Scientist: This site on a protostome Glutaredoxin-1 puts an exposed proline and phenylalanine among amides and charged side chains. How does a binder cover the greasy part while satisfying its polar surroundings?

The target sequence: MARFEINERVKDFVDKKIASRKVVIFSKTTCPFCINAKKIFEEYQIDSNEIESIEIENDPDCSEIQSYLKSITGASTVPRVFINGQCIGGCNDTVRLHQQEHYRNFSLHQNQPNLSTKRKKTYNRRD

The starting minibinder, 86 residues long: QSENEKLAKKVHRRILKLLDAKDYFIKKGLMSDEDARRLMNLMMSIYDIAEKLDYNENSSKEEKKRAIEAMEKLFEEAEEIIKKLQ

The predicted pose of the binder on its target:
Amino acid sequence: MARFEINERVKDFVDKKIASRKVVIFSKTTCPFCINAKKIFEEYQIDSNEIESIEIENDPDCSEIQSYLKSITGASTVPRVFINGQCIGGCNDTVRLHQQEHYRNFSLHQNQPNLSTKRKKTYNRRD
Amino acid sequence: QSENEKLAKKVHRRILKLLDAKDYFIKKGLMSDEDARRLMNLMMSIYDIAEKLDYNENSSKEEKKRAIEAMEKLFEEAEEIIKKLQ
Repeated sequence: MARFEINERVKDFVDKKIASRKVVIFSKTTCPFCINAKKIFEEYQIDSNEIESIEIENDPDCSEIQSYLKSITGASTVPRVFINGQCIGGCNDTVRLHQQEHYRNFSLHQNQPNLSTKRKKTYNRRD
Repeated sequence: QSENEKLAKKVHRRILKLLDAKDYFIKKGLMSDEDARRLMNLMMSIYDIAEKLDYNENSSKEEKKRAIEAMEKLFEEAEEIIKKLQ
């Protein structure tokens, strides 16, 4: 398969997944950092149809997916976490956002006052 | 499963326990940013060693022993960070 066609297939796949759910996590099943990031989102009791983990370790396009993720986010590593189409980073960035109340305002709190709340802690917002 | 695969799984589970502890103490406000960063770096170093072993079936017995010893030293450093917060 020509490299142009692989790159277009990968771009289309990733872009559609990022847009398909409120929370999207590109992941590898046995990676402890991916497992940790997923546990953080479980605390917010997000509807299962609003969150998806994309396991890429057995995808034949795994390396191309990671290269594309690097081109759009700056990092190829998993987990790669998207909220409402925006990359928030990886495992460490997910933990930092979890500590802050504006984490709810950022994506999970859009006109949803019944989401679980945590007391705000000092945390620099990631651009 | 190969022997290296089984070792990598054990290492990953131990890293996950450290990640759980880190998250717990962060939520309690008891872990500094410096300690959280140092702990994460230790766990990433352990993970890299384990992954290199898992993907390199040609590792000698001595290379595997050195890798296991290096990971254990890093685990001890990580666990000491957690222990002083208890």

Colleague: It starts with two helices against the site. The binder's I15, L19 and Y47 cover the target's P32 and F33, while its D20 and K27 form salt bridges with the target's K39 and E43. All structures and effects here come from computation, with no experimental measurement. Each variant is compared with its parent, the best design so far.

Scientist: What do the binder mutations H12Y and A36R do?

Colleague: They are predicted to improve binding, and this variant becomes the parent. In the first helix, Y12 still lies against the target's P32 but lacks the histidine's hydrogen bond to the T30 backbone. In the second, A36 has no stable contact, whereas R36 reaches across the target's V95 and R96 and hydrogen-bonds to N92 and Q99. The binder's K22 also gains a bond to the target's N36. Arginine's reach plausibly helps, though neither mutation is isolated.

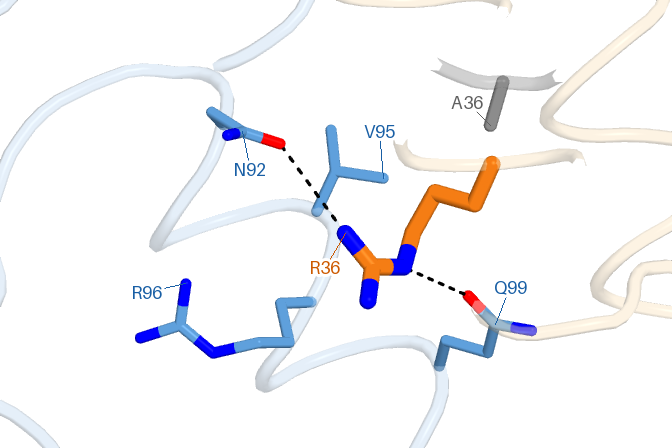
A36R beside the target's N92, V95, R96 and Q99, with the old side chain gray, the new one orange and target residues blue. In every panel, a dashed line is a polar contact in that particular model; the text counts only contacts that most of the models share.

Scientist: And M40F, in the second helix?

Colleague: Computed binding goes down sharply. M40 fits against the target's F33, C91 and N92, but the phenylalanine variant cannot be placed reliably. A rigid ring probably fits poorly where a flexible chain can adapt.

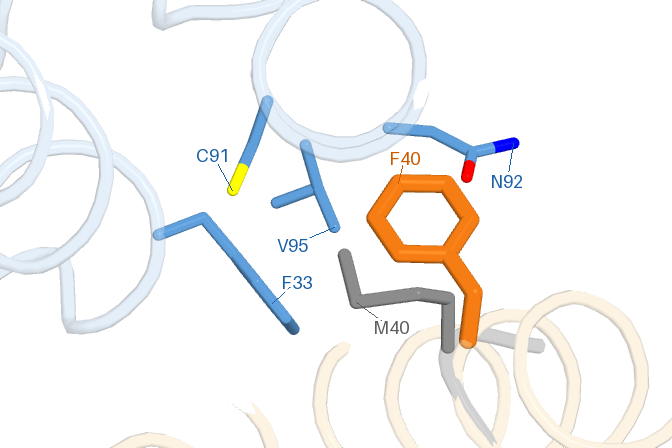
M40F, overlaid on the parent's pose, near the target's F33, C91, N92 and V95.

Scientist: What about K27I with M31E?

Colleague: The predicted effect is strongly negative. K27's salt bridge to the target's E43 disappears, and I27 only grazes H98. In the binder's loop, M31's backbone bonds to the target's Q99 and Y103 give way to faint contact between E31 and Q99. The pose shifts and K22 loses its hydrogen bond, so the damage may extend beyond either position.

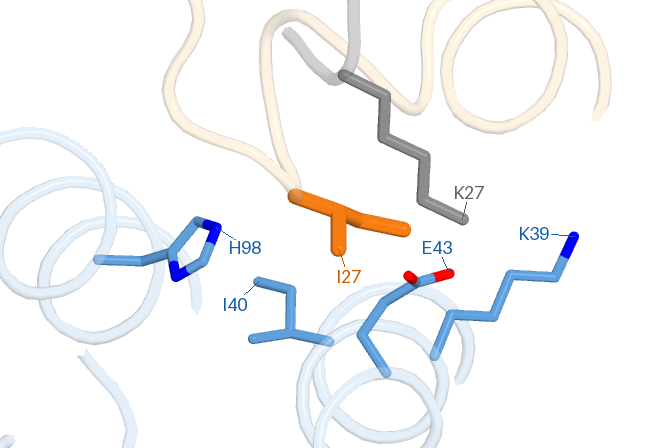
K27I near the target's K39, I40, E43 and H98, with the old binder overlaid on the new pose.

Scientist: How does R37E with M44Y fare?

Colleague: The modelled interaction gets stronger, and both mutations carry forward. R37 has no steady partner in the parent, while E37 forms a salt bridge with the target's R96 and a hydrogen bond to N92. Y44 keeps methionine's contact with F33, adds packing on N92 and hydrogen-bonds to that residue's backbone. Tyrosine seems suited to this border between greasy and polar surface, though either mutation could account for the gain.

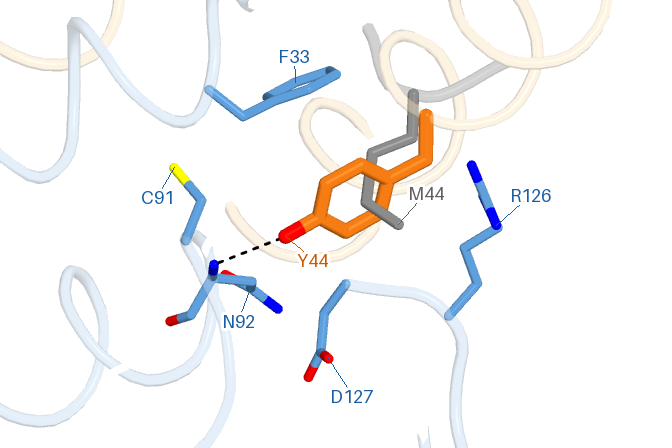
M44Y with the target's F33, C91, N92, R126 and D127.

Scientist: Then N41V together with Y44L?

Colleague: That variant is predicted to bind far more weakly. Binder position 41 has no lasting contact either way. L44 still touches the target's F33 but loses both the packing and the hydrogen bond at N92. That is the visible loss, although valine, a poorer helix former than leucine or alanine, may contribute too.

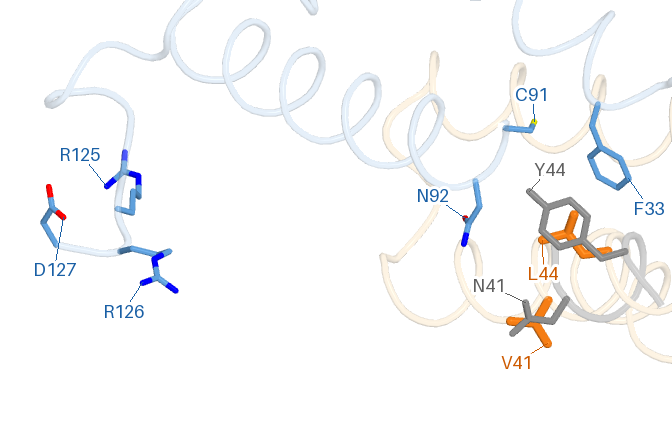
Y44L and N41V, shown with the target's F33, C91, N92 and R125 to D127.

Scientist: What happens with R36Y and E37N?

Colleague: Computed binding stays about level, so the parent remains. Y36 gives up arginine's contacts with the target's R96 and Q99, keeps V95, and packs and hydrogen-bonds at N92. It also removes a positive charge from beside R96. N37 loses glutamate's contacts, M40 leaves C91 and N92, and Y44 loses its hydrogen bond. Gains and losses may cancel.

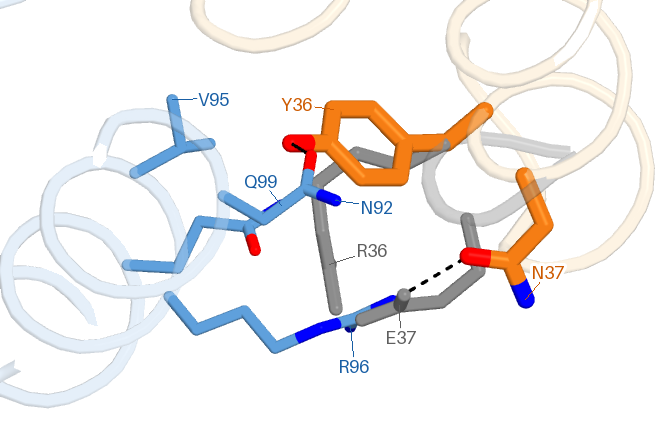
R36Y and E37N facing the target's N92, V95, R96 and Q99.

Scientist: And D23N, in the first helix?

Colleague: It is predicted to impair binding. Either side chain hydrogen-bonds to the target's N36, but with asparagine the binder's K22 loses its bond to N36 and K27 its salt bridge to E43. The aspartate's charge may help position those nearby lysines.

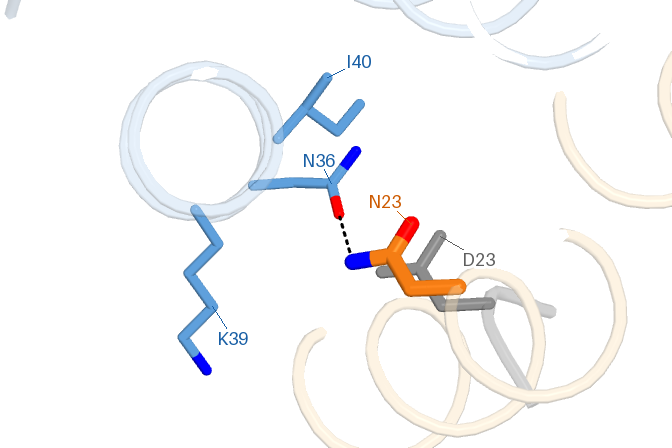
D23N alongside the target's N36, K39 and I40.

Scientist: What about D23Y with Y47F?

Colleague: The modelled interaction gets much weaker. In the parent, D23 bonds to the target's N36, and Y47 covers C31, P32 and F33. The variant has no dependable pose, so contacts cannot tell us whether the added bulk and lost charge at 23 or the missing hydroxyl at 47 is responsible.

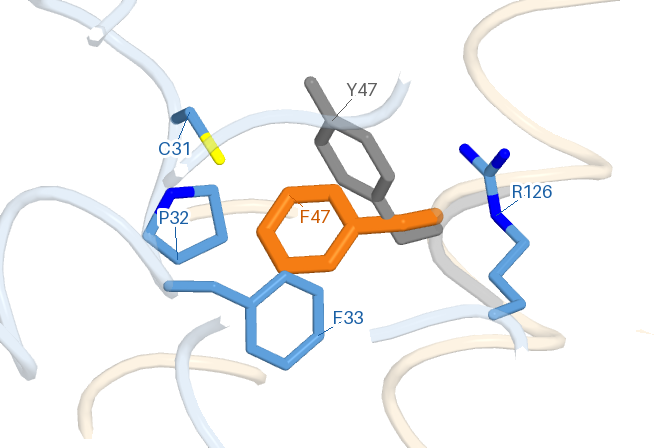
Y47F, overlaid on the parent's pose, by the target's C31, P32, F33 and R126.

Scientist: How about Y44R alone?

Colleague: The predicted effect is roughly neutral, and tyrosine stays. R44 keeps the target's F33 but trades N92 for packing on T77 and a hydrogen bond to the V78 backbone. This suggests that a long side chain with a polar tip can serve here without being aromatic.

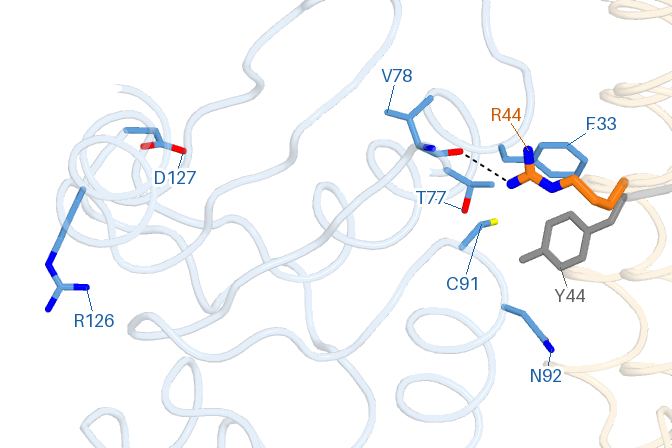
Y44R amid the target's F33, T77, V78, C91 and N92.

Scientist: And L16F combined with M43S?

Colleague: Computed binding drops a long way. L16 touches the target's P32 and I35, whereas F16 touches only I35. S43 still meets F33 but offers much less nonpolar surface than methionine. Poorer coverage of the greasy patch is the likely cause, and a regained bond from the binder's R36 to N92 does not compensate.

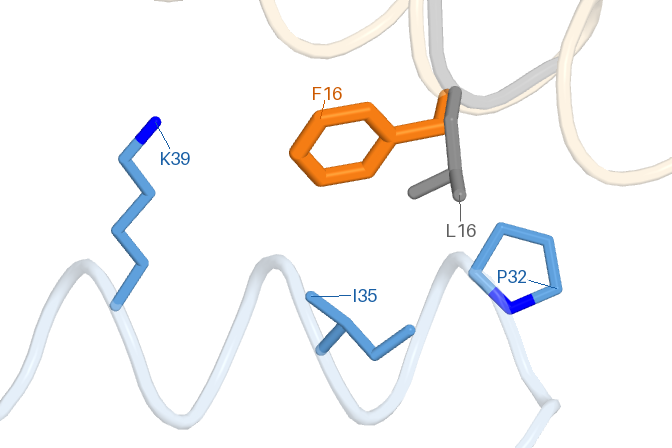
L16F next to the target's P32, I35 and K39.

Scientist: What does Y12S do?

Colleague: It is predicted to impair binding severely. Y12 rests on the target's P32, and with serine no convincing pose emerges. Rings stack well on proline, and a small hydroxyl side chain apparently cannot substitute.

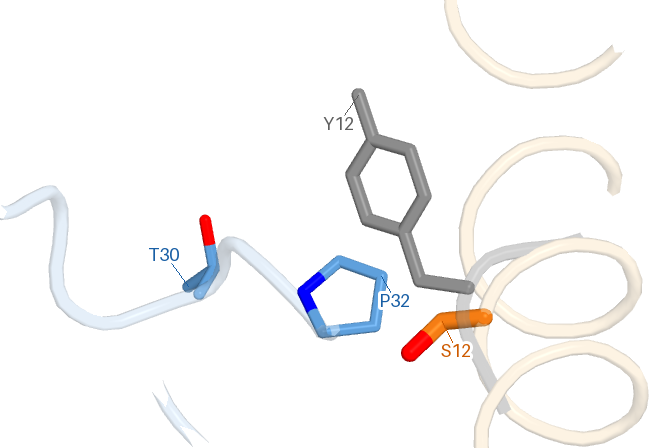
Y12S, overlaid on the parent's pose, near the target's T30 and P32.

Scientist: And Y12F with L19A?

Colleague: The predicted effect is heavily negative, with the binder's placement left uncertain. F12 retains a ring, but alanine removes most of L19, which contacts the target's P32, F33 and N36. A gap there is a plausible cause, though the tyrosine hydroxyl could also matter.

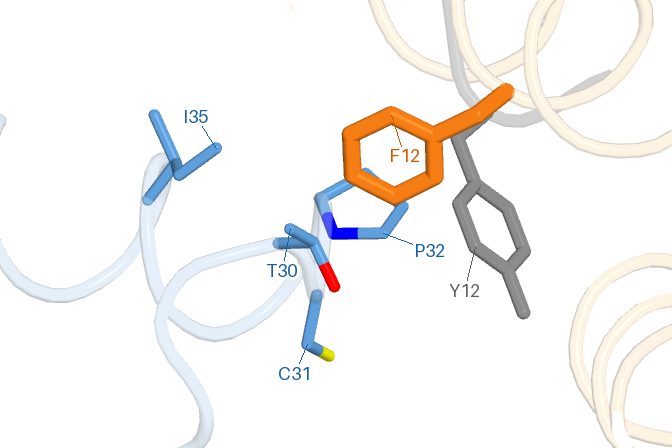
Y12F, overlaid on the parent's pose, with the target's T30, C31, P32 and I35.

Scientist: What about K22M?

Colleague: This variant is predicted to bind more tightly and becomes the parent. Lysine's hydrogen bond to the target's N36 is replaced by methionine packing on V95. The binder's D23 switches its bond from N36 to H98, moving near the like-charged E43, and K27 gains contact with H102. E37 loses its salt bridge to R96. Nonpolar contact with valine, together with that rearrangement, seems to outweigh the losses.

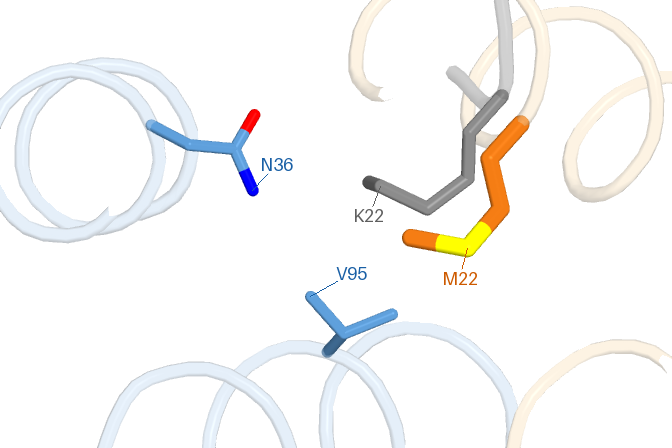
K22M with the target's N36 and V95.

Scientist: How does Y12A fare?

Colleague: Computed binding falls steeply, and no reliable pose is found. Alanine, like serine, removes the ring that lies on the target's P32. Both are single mutations, supporting the inference that this position needs a large, flat side chain.

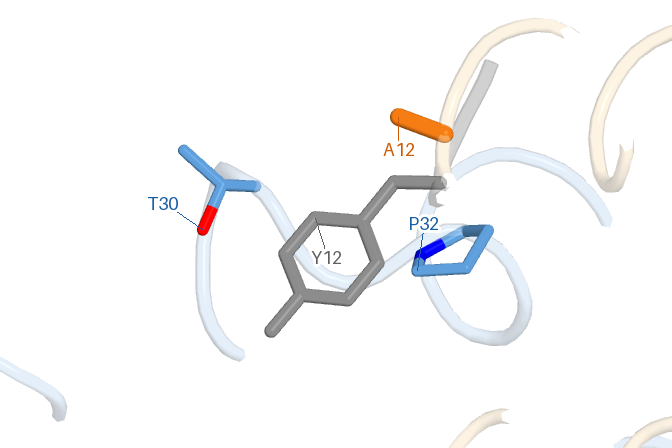
Y12A, overlaid on the parent's pose, beside the target's T30 and P32.

Scientist: And E37A?

Colleague: The modelled interaction is essentially unchanged, so the parent stands. Alanine gives up E37's hydrogen bond to the target's N92 and makes no steady contact. That bond evidently adds little in this parent, perhaps because water can replace it.

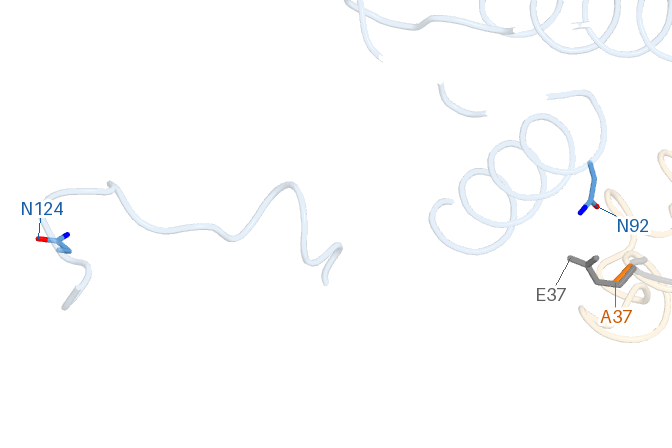
E37A near the target's N92 and N124.

Scientist: What about M22H with Y44W?

Colleague: The predicted effect is negative. H22 scarcely reaches the target's V95, where methionine packs. W44 keeps F33 and adds T77 and D127, but loses N92 and, unlike arginine, gains no replacement backbone bond. The binder's I15 also leaves F33, and D23 returns from H98 to N36. Either mutation could be responsible.

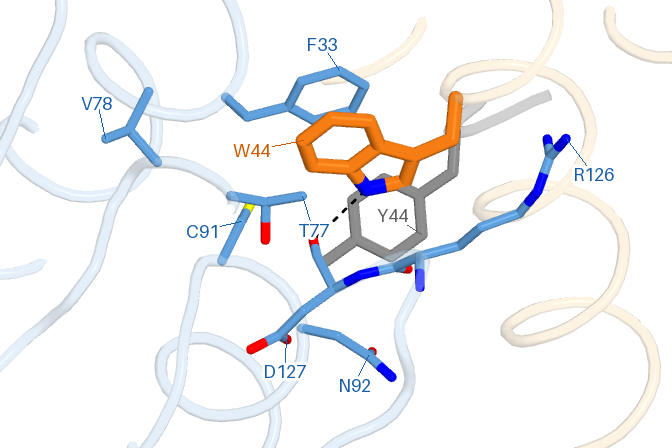
Y44W among the target's F33, T77, N92 and D127.

Scientist: Which design comes out best overall?

Colleague: The one carrying H12Y, K22M, A36R, R37E and M44Y. It is predicted to bind far more tightly than the start, with a confidently modelled interface.

Its sequence: QSENEKLAKKVYRRILKLLDAMDYFIKKGLMSDEDRERLMNLMYSIYDIAEKLDYNENSSKEEKKRAIEAMEKLFEEAEEIIKKLQ

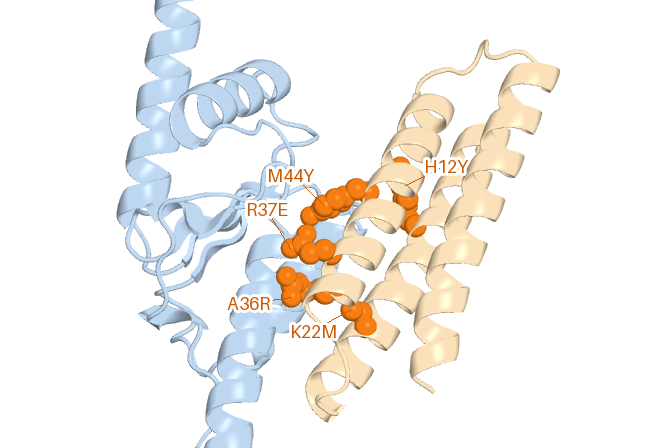
The final complex, with the target pale blue, the binder pale orange and side chains differing from the start as orange spheres.

Scientist: So what does this target want from a binder?

Colleague: The predictions favor thorough coverage of the target's P32 and F33, using a ring at binder position 12, aliphatic I15, L16 and L19, flexible M40 and M43, and Y47. The evidence is clearest for 12 and 40, which have single mutations. At 44 they favor tyrosine or arginine, each spanning F33 and bonding to target backbone, and at 22, methionine against V95.

Around that core, they favor keeping the binder's D23, its D20 and K27 salt bridges, and the loop's backbone bonds to Q99 and Y103. Position 36 seems to suit a large side chain that hydrogen-bonds, while 37 is tolerant. They argue against small residues at 12, phenylalanine at 40, asparagine at 23, and combinations that thin the packing over P32 and F33.